Researcher: An aromatic loop residue, a tryptophan, marks this site on a gamma-glutamylcyclotransferase family protein from Rhodohalobacter.

The target is: MDKTCDYIFVYGSLRSEFDSPVKSVLQDHAEFIGKATFQGKLYMIEWYPGVIESDDSSDKVIGEVYQIKNQKVLLSQLDQYEGCSSHDPEPHEFIRRVKSVLLESGEKIRAWIYLFDQAVSDKERIFSGNFLHR

The starting 94-residue minibinder is: SEREQQLQRIMAVLFTLRYLKVLARRAKHEGKIDPKLYTLIDEALEKMEAAGMPSKYKDKLKAAGASGDPDKMLAALDEIEAVAVQMHAEVEAQ

Computed backbone of the complex, before any changes:
């Protein structure tokens, strides 16, 4: 728990049902585990989704968990895709964190998640919590 | 709905352009082009056609790809992205 995190939670273009070429990066370096929820709020940040944390247990974001096979390679490529690598100019819109997510089994696990790291007051909330079924 | 389908087509363009920009920036920094970039250009052209983007933007992307120049690629991608973002905003407002 205090070293590396073996899981990643995805809620947007990296989800299995979404038509996005970056999805192959995830599929090449990770294995699908199952559907999950994150306690947070989902927003439309223009044309792409962003999530912030919530202290309200009724706020749920729907996504997928993958078990990471090649963490250094995967996270380096995803950081570049999300614009939060060390070479991307600050401030970054997204930040990568380890947070708890809830599998459909009821098991809580710790997973990497890309969280939106700017104000959402002018953004439209997706109350379904599901980017694919807004 | 047709509105939802059109939004999905435009977003498919935008996510493909986003990944193309990542590969173009990497090519600029590394001094070599990942062959995946050319495969992604073909995918972007198909998605741009499906979304109904004017053919001049497909021509711009083809020309930028043929140039082998990451700076020309980034410039074309920025222009095409701006058009797709405007298209998304217009459909979203319906």
């Amino acid at each position: 728990m205090d070293k590396t995190c073996d899981y990643i939670f995805v809620y947007g273009s990296l989800r299995s049902e979404f038509d996005s070429p970056v999805k192959s990066v995830l599929q090449d370096h990770a294995e699908f585990i199952g559907k999950a929820t994150f306690q947070g709020k989902l927003y439309m940040i223009e044309w792409y989704p962003g999530v912030i944390e919530s202290d309200d247990s009724s706020d749920k974001v729907i996504g997928e968990v993958y078990q990471i096979k090649n963490q250094k390679v995967l996270l380096s490529q995803l950081d570049q895709y999300e614009g939060c690598s060390s070479h991307d100019p600050e401030p970054h819109e997204f930040i990568r964190r380890v947070k708890s997510v809830l599998l459909e089994s009821g098991e809580k696990i710790r997973a990497w998640i890309y969280l939106f790291d700017q104000a959402v007051s002018d953004k439209e909330r997706i109350f379904s919590g599901n980017f694919l079924h807004r | 709905s047709e509105r939802e389908q059109q939004l999905q087509r435009i977003m498919a363009v935008l996510f493909t352009l986003r990944y193309l920009k990542v590969l173009a920036r990497r090519a600029k920094h590394e001094g070599k082009i990942d062959p995946k970039l050319y495969t992604l250009i073909d995918e972007a052209l198909e998605k741009m056609e499906a979304a109904g983007m004017p053919s001049k933007y497909k021509d711009k992307l083809k020309a930028a790809g043929a140039s082998g120049d990451p700076d020309k690629m980034l410039a074309a991608l920025d222009e095409i992205e701006a058009v797709a973002v405007q298209m998304h905003a217009e459909v979203e407002a319906q």

Modeller: All structures and binding effects here are inferred by computation, not observed. Mutations are in the binder, and the residues they touch are the target's. Each design builds on the parent sequence, the best so far.

Researcher: In helix 1, Phe15 touches Ser13, Phe18, Trp47 and Tyr48; Thr16 touches Pro21; Tyr19 touches target Pro21, Val22 and Val25. Classify Phe15 to Gln, Thr16 to Asp and Tyr19 to Met together: stronger, weaker or unchanged?

Modeller: Weaker, by prediction. The binder shifts, Gln15 loses Tyr48, and Met19 trades Val25 for Tyr81. Removing both rings probably impairs nonpolar packing.

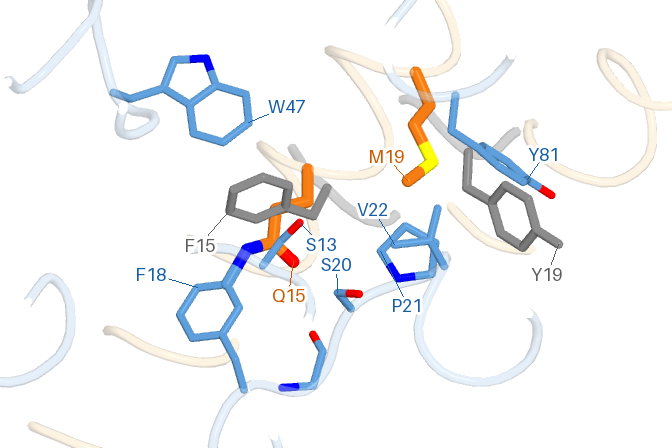
Phe15 to Gln and Tyr19 to Met (old gray, new orange) near target Pro21 and Trp47 (blue). The close-ups each come from a single predicted structure, whose polar contacts are dashed; the description keeps to bonds found in a majority of the models.

Researcher: Leu14 meets Trp47, Arg26 grazes Gln80, and helix 2's Leu40 meets Pro21. Which way does binding move with Leu14 to Phe, Arg26 to Leu and Leu40 to Phe?

Modeller: Downward, in the model. Both phenylalanines keep the old partners and Leu26 reaches Gln77, so contacts don't explain the decline.

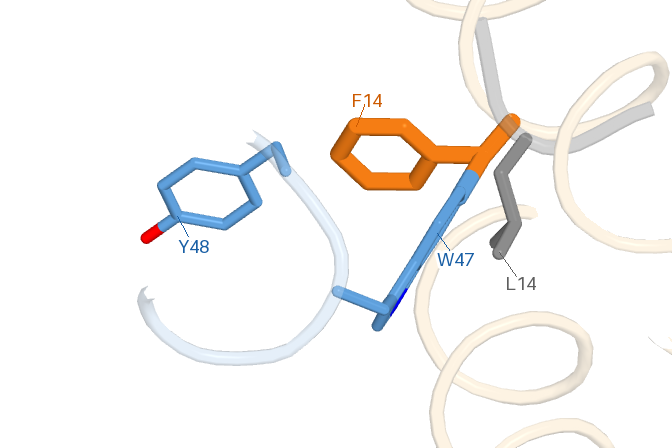
Leu14 to Phe beside target Trp47 and Tyr48.

Researcher: Should Phe15 to Leu, Tyr19 to Arg and Arg26 to Glu, beside Trp47, Pro21 and Gln80 respectively, keep, gain or lose binding?

Modeller: Lose it heavily, the prediction says. No reliable pose emerges. Lost aromatic packing and altered charges may both contribute.

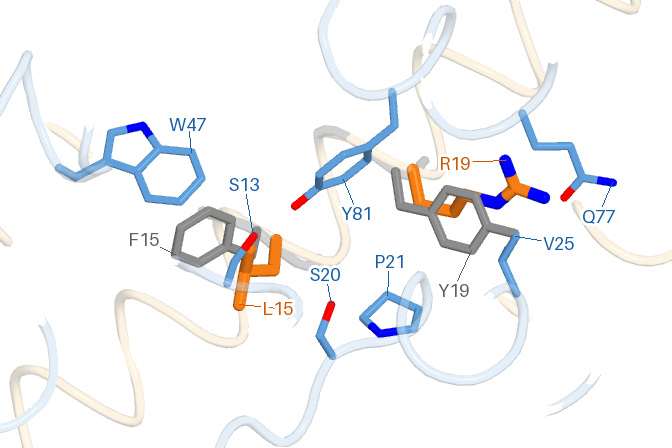
Phe15 to Leu and Tyr19 to Arg with target Pro21 and Trp47.

Researcher: If the binder carried Phe15 to Val by Trp47, plus Tyr19 to Leu and Leu40 to Trp by Pro21, would binding strengthen?

Modeller: No, it is expected to weaken. The pose moves and Val15 loses Phe18 and Tyr48. Trp40 adds Tyr81, apparently without compensating for the smaller helix 1 side chains.

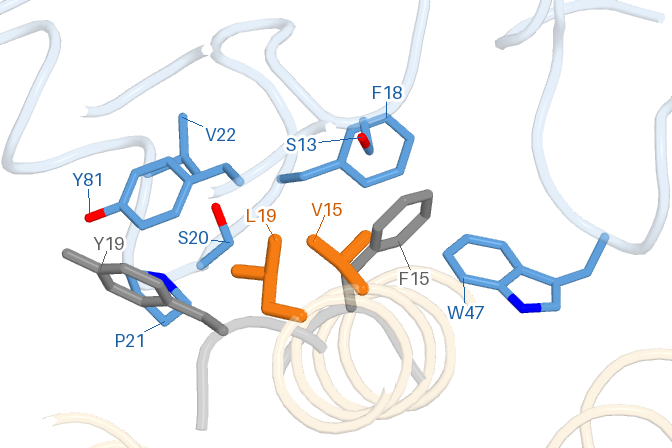
Phe15 to Val and Tyr19 to Leu near target Phe18, Pro21 and Tyr81.

Researcher: Do Leu14 to Phe, Tyr19 to Lys and Arg26 to Glu, facing Trp47, Pro21 and Gln80, strengthen or weaken binding?

Modeller: They are predicted to weaken it greatly, leaving the binder's placement uncertain. Lysine plausibly suits the nonpolar Pro21 patch poorly, though its effect isn't isolated.

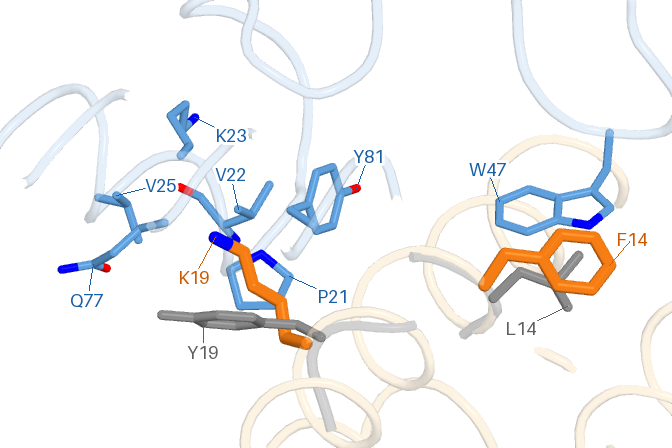
Tyr19 to Lys and Leu14 to Phe, overlaid on the parent pose, near target Pro21 and Trp47.

Researcher: Arg18 lies against Trp47 and Tyr81, Lys47 forms a salt bridge with Asp19, and Glu92 sits near Glu124. Would Arg18 to Glu, Lys47 to Gln and Glu92 to Asn tighten the grip?

Modeller: No, the modelled grip is far weaker, with no dependable pose. Losing positive charges at this acidic site probably outweighs any repulsion relieved near Glu124.

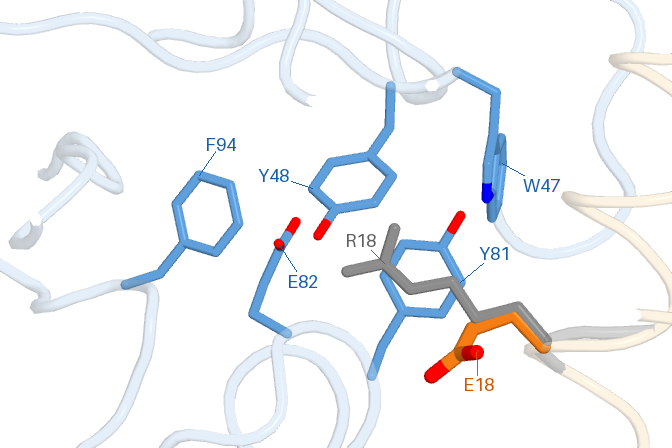
Arg18 to Glu, overlaid on the parent pose, near target Trp47 and Glu82.

Researcher: Leu14 touches Trp47, Thr16 touches Pro21, and binder Val22 touches Gln80. Sort Leu14 to Ile, Thr16 to Asp and Val22 to Phe: stronger, weaker or unchanged?

Modeller: Much weaker, as computed. Ile14 keeps Trp47, but Phe22 only skims Gln77. Asp16 brushes Pro21 and Asp19, whose like charge may repel it.

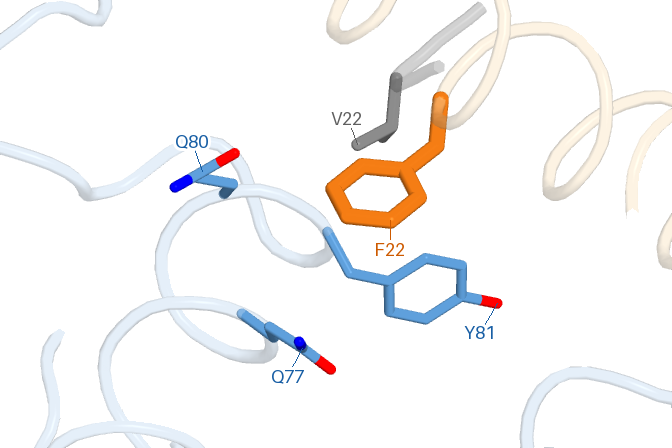
Val22 to Phe near target Gln77, Gln80 and Tyr81.

Researcher: Phe15 and helix 4's His88 rest on Trp47, which Val85 grazes. Where does binding go with Phe15 to Lys, Val85 to Pro and His88 to Pro?

Modeller: Sharply downward in the prediction, without a trustworthy pose. Prolines likely disrupt helix 4, while lysine puts charge among aromatic rings.

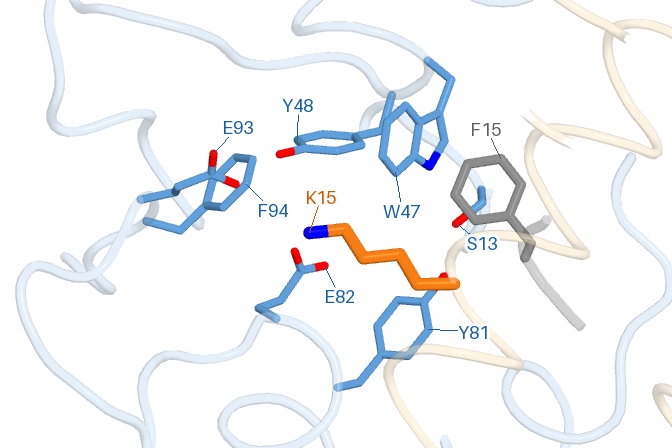
Phe15 to Lys with target Trp47 and Tyr48.

Researcher: Tyr19 covers the Pro21 patch; helix 4's Glu81 has no steady partner. Should Tyr19 to Arg with Glu81 to Leu keep, gain or lose binding?

Modeller: A loss is expected. Leu81 reaches Trp47, but binder Phe15 leaves it, and Arg19 lacks target Val22 and Val25. That lost packing may be responsible.

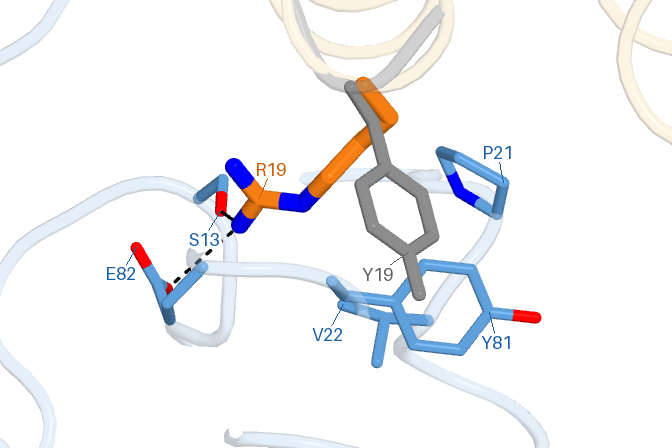
Tyr19 to Arg near target Pro21 and Tyr81, with the parent overlaid on the new pose.

Researcher: Leu40 touches Pro21, while helix 3's Lys62 makes no lasting contact. With Leu40 to Ile and Lys62 to Arg, would binding get stronger?

Modeller: Yes, predicted binding strengthens, and both mutations enter the parent sequence. Ile40 still touches Pro21 and Arg62 has no steady partner, so contacts leave the gain unexplained.

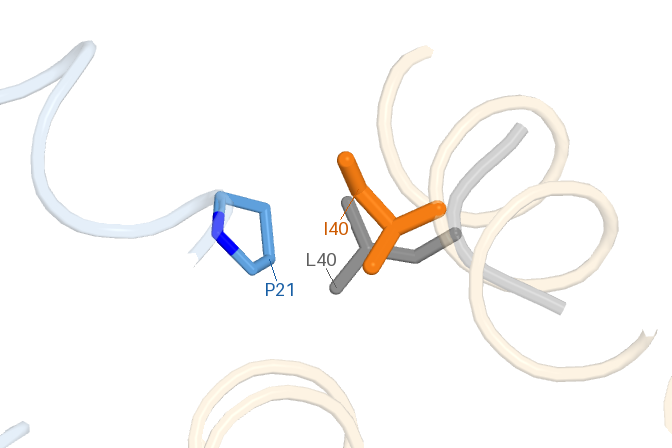
Leu40 to Ile beside target Pro21.

Researcher: Phe15 now also touches Phe131; Tyr19 still covers the Pro21 patch. Do Phe15 to Ser and Tyr19 to Met strengthen or weaken binding?

Modeller: They are predicted to weaken it severely. The binder repositions, and Ser15 scarcely reaches its neighbours, probably being too small and polar for the aromatic cluster.

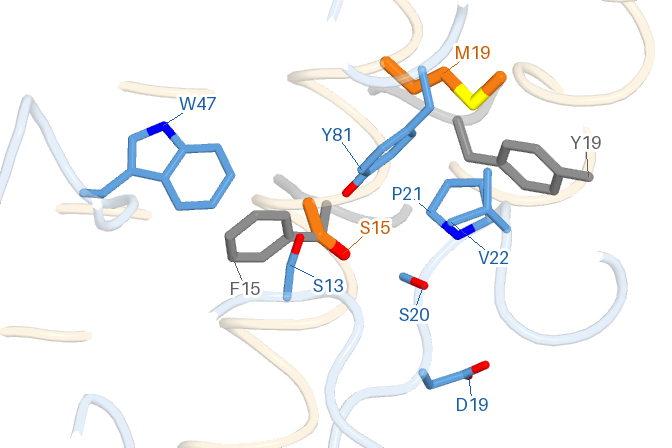
Phe15 to Ser and Tyr19 to Met near target Pro21, Trp47 and Tyr81.

Researcher: Phe15 occupies that cluster, Thr16 meets Pro21, and Arg18 meets Trp47 and Tyr81. Would Phe15 to Leu, Thr16 to Asp and Arg18 to Lys improve the grip?

Modeller: No, the computed grip weakens. Lys18 gains a salt bridge to Glu82, but Leu15 loses Ser13, Tyr48 and Phe131, which may matter more.

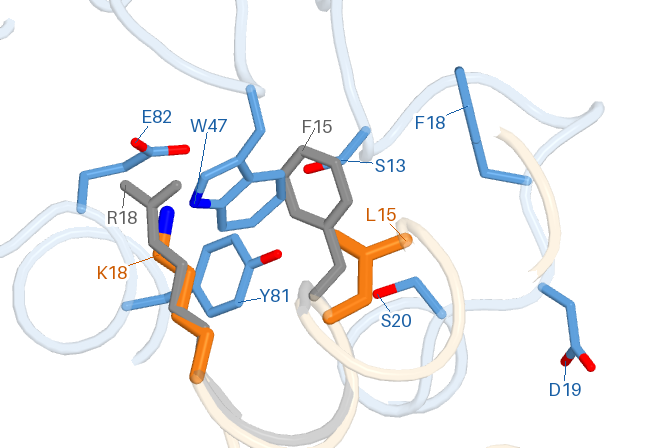
Phe15 to Leu and Arg18 to Lys near target Trp47 and Glu82.

Researcher: Helix 2's Glu43 touches Pro21 near Asp19; Glu30 and Asp78 lack steady partners. Is Glu30 to Leu, Glu43 to Met and Asp78 to Asn a stronger, weaker or unchanged design?

Modeller: Far stronger, by prediction, and all three join the parent sequence. Leu30 meets His87, Met43 keeps Pro21, and Asn78 stays unengaged. Binder Gln8 and Met11 gain Phe18. Added packing and less repulsion from Asp19 probably help, but no mutation can be credited alone.

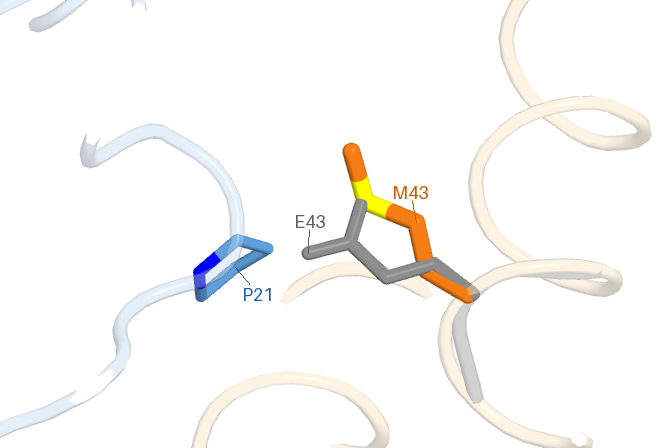
Glu43 to Met beside target Pro21, with the previous parent overlaid on the new pose.

Researcher: Arg18 now bridges to Glu82 and Glu93. Phe15 touches Trp47, and Glu81 hydrogen-bonds to it, near Glu46. Which direction does binding take with Phe15 to Val, Arg18 to Val and Glu81 to Val?

Modeller: Steeply downward, as modelled. Val18 keeps only Tyr48, Val15 loses Trp47 and Phe131, and Val81 hardly reaches Trp47. Short, neutral valines seemingly cannot replace the packing and salt bridges.

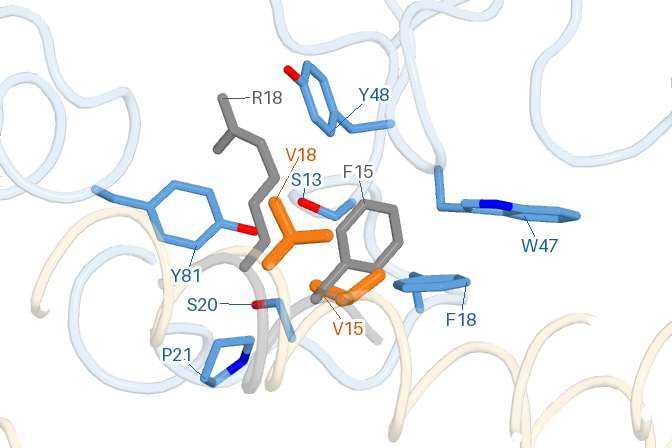
Phe15 to Val and Arg18 to Val near target Phe18, Trp47 and Tyr48.

Researcher: Arg26 pairs with Asp88 and hydrogen-bonds to Gln80's backbone; Lys47 pairs with Asp19. Should Arg26 to Leu and Lys47 to Thr keep, gain or lose binding?

Modeller: A large loss is predicted. The pose changes and both replacements make only glancing contacts, suggesting those charged anchors help position the binder.

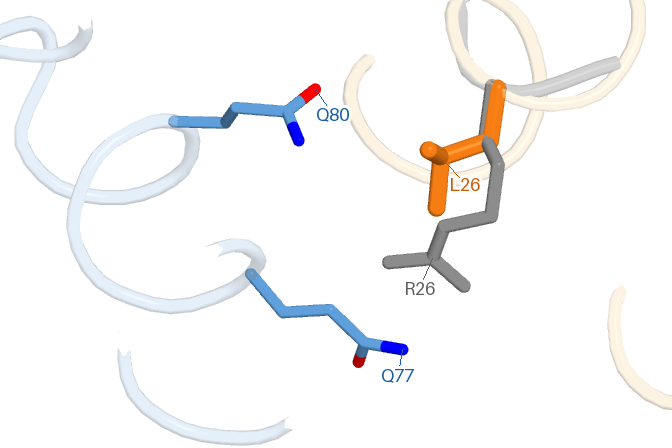
Arg26 to Leu near target Gln77 and Gln80, with the parent overlaid on the new pose.

Researcher: Phe15 sits among the aromatics, Thr16 on Pro21, and binder Val22 on Gly83. Would binding strengthen with Phe15 to Ala, Thr16 to Ala and Val22 to Asn?

Modeller: No, it weakens in the model. Asn22 hydrogen-bonds to Tyr81's backbone, but Ala15 retains only Trp47, Ala16 just grazes Pro21, and binder Arg26 loses Asp88. The new bond apparently cannot compensate.

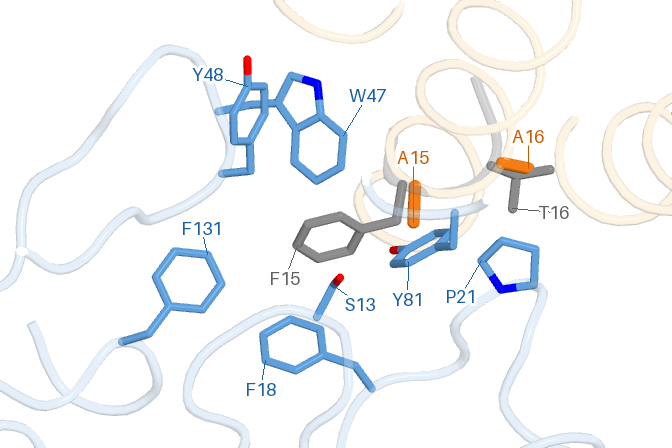
Phe15 to Ala and Thr16 to Ala near target Pro21, Trp47 and Phe131.

Researcher: Met11 and Phe15 share Phe18, Trp47 and Phe131; Lys36 hydrogen-bonds to Gln77. Do Met11 to Lys, Phe15 to Tyr and Lys36 to Ala strengthen or weaken binding?

Modeller: They are predicted to weaken it. Lys11 keeps only Phe18, Tyr15 loses Phe131, and Ala36 releases Gln77. The cluster may prefer less polar partners.

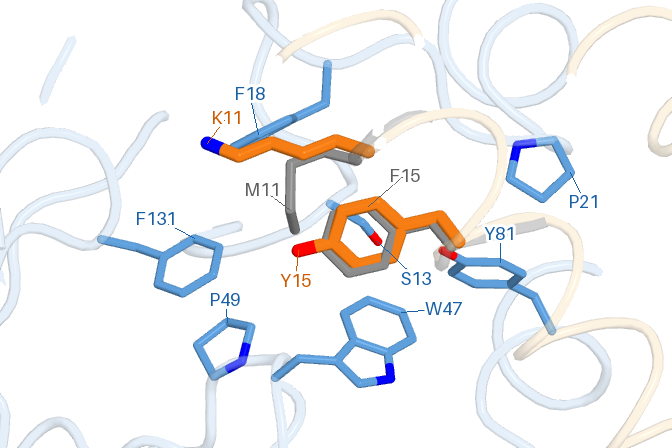
Phe15 to Tyr and Met11 to Lys near target Phe18, Trp47 and Phe131.

Researcher: Binder Val22 meets Gly83, Lys36 meets Gln77, and helix 3's Ser55 has no regular partner. Would Val22 to Ile, Lys36 to Ile and Ser55 to Gln tighten the grip?

Modeller: No, predicted binding stays roughly level, so the parent sequence stands. Ile22 adds Glu82, while Ile36 and Gln55 make no steady contact. The Gln77 bond may be dispensable, or its loss offset.

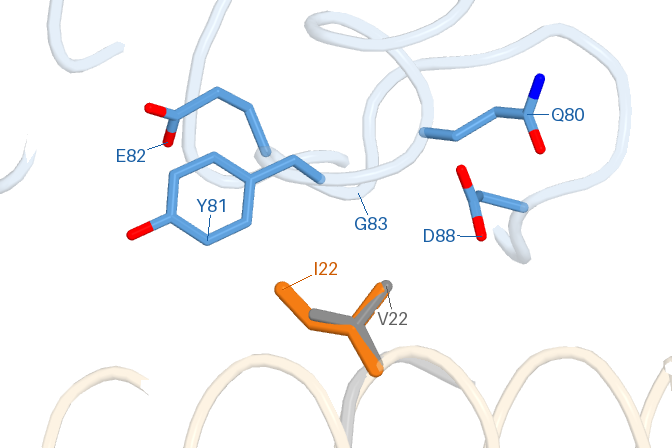
Val22 to Ile beside target Glu82 and Gly83.

Researcher: Late in helix 1, Arg25 brushes Pro89 and His29 rests on it. Sort Arg25 to Met with His29 to Ser: stronger, weaker or unchanged?

Modeller: About unchanged, as computed, and neither is kept. Both new residues touch Pro89 while binder Leu30 loses His87, perhaps an even trade.

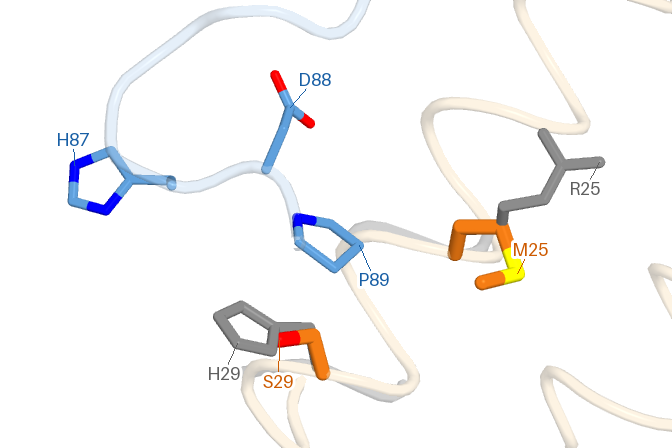
His29 to Ser and Arg25 to Met near target His87 and Pro89.

Researcher: Which design is best overall?

Modeller: The one carrying Leu40 to Ile, Lys62 to Arg, Glu30 to Leu, Glu43 to Met and Asp78 to Asn, predicted to bind far better than the start.

Its sequence is: SEREQQLQRIMAVLFTLRYLKVLARRAKHLGKIDPKLYTIIDMALEKMEAAGMPSKYKDKLRAAGASGDPDKMLAALNEIEAVAVQMHAEVEAQ

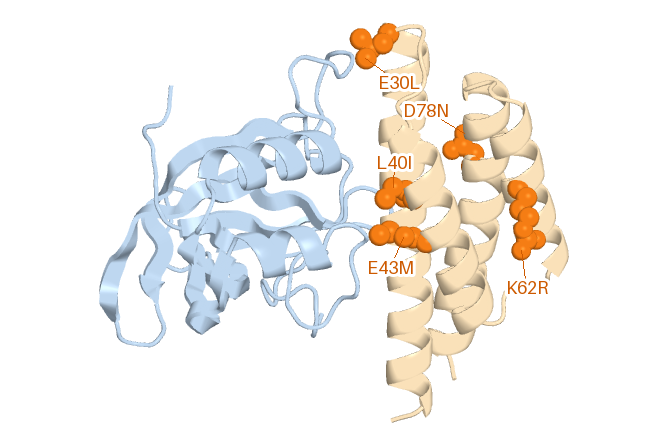
The final complex, with the target pale blue, the binder pale orange and mutated side chains as orange spheres.

Researcher: What does this target want from a binder?

Modeller: The predictions favor a hydrophobic face on helix 1: binder Met11, Leu14 and Phe15 against the aromatic cluster around Trp47, and Thr16 and Tyr19 against Pro21. They favor long positive side chains at the target's acids: Arg18 for Glu82 and Glu93, Arg26 for Asp88, and Lys47 for Asp19. Nonpolar Leu30 by His87 and Met43 by Pro21 also belong to the favored design.

They disfavor replacing the rings at binder positions 15 and 19, placing acids near target Asp19, removing the positive anchors, and putting prolines in helix 4. Because the mutations always come in groups, each single-position preference remains an inference.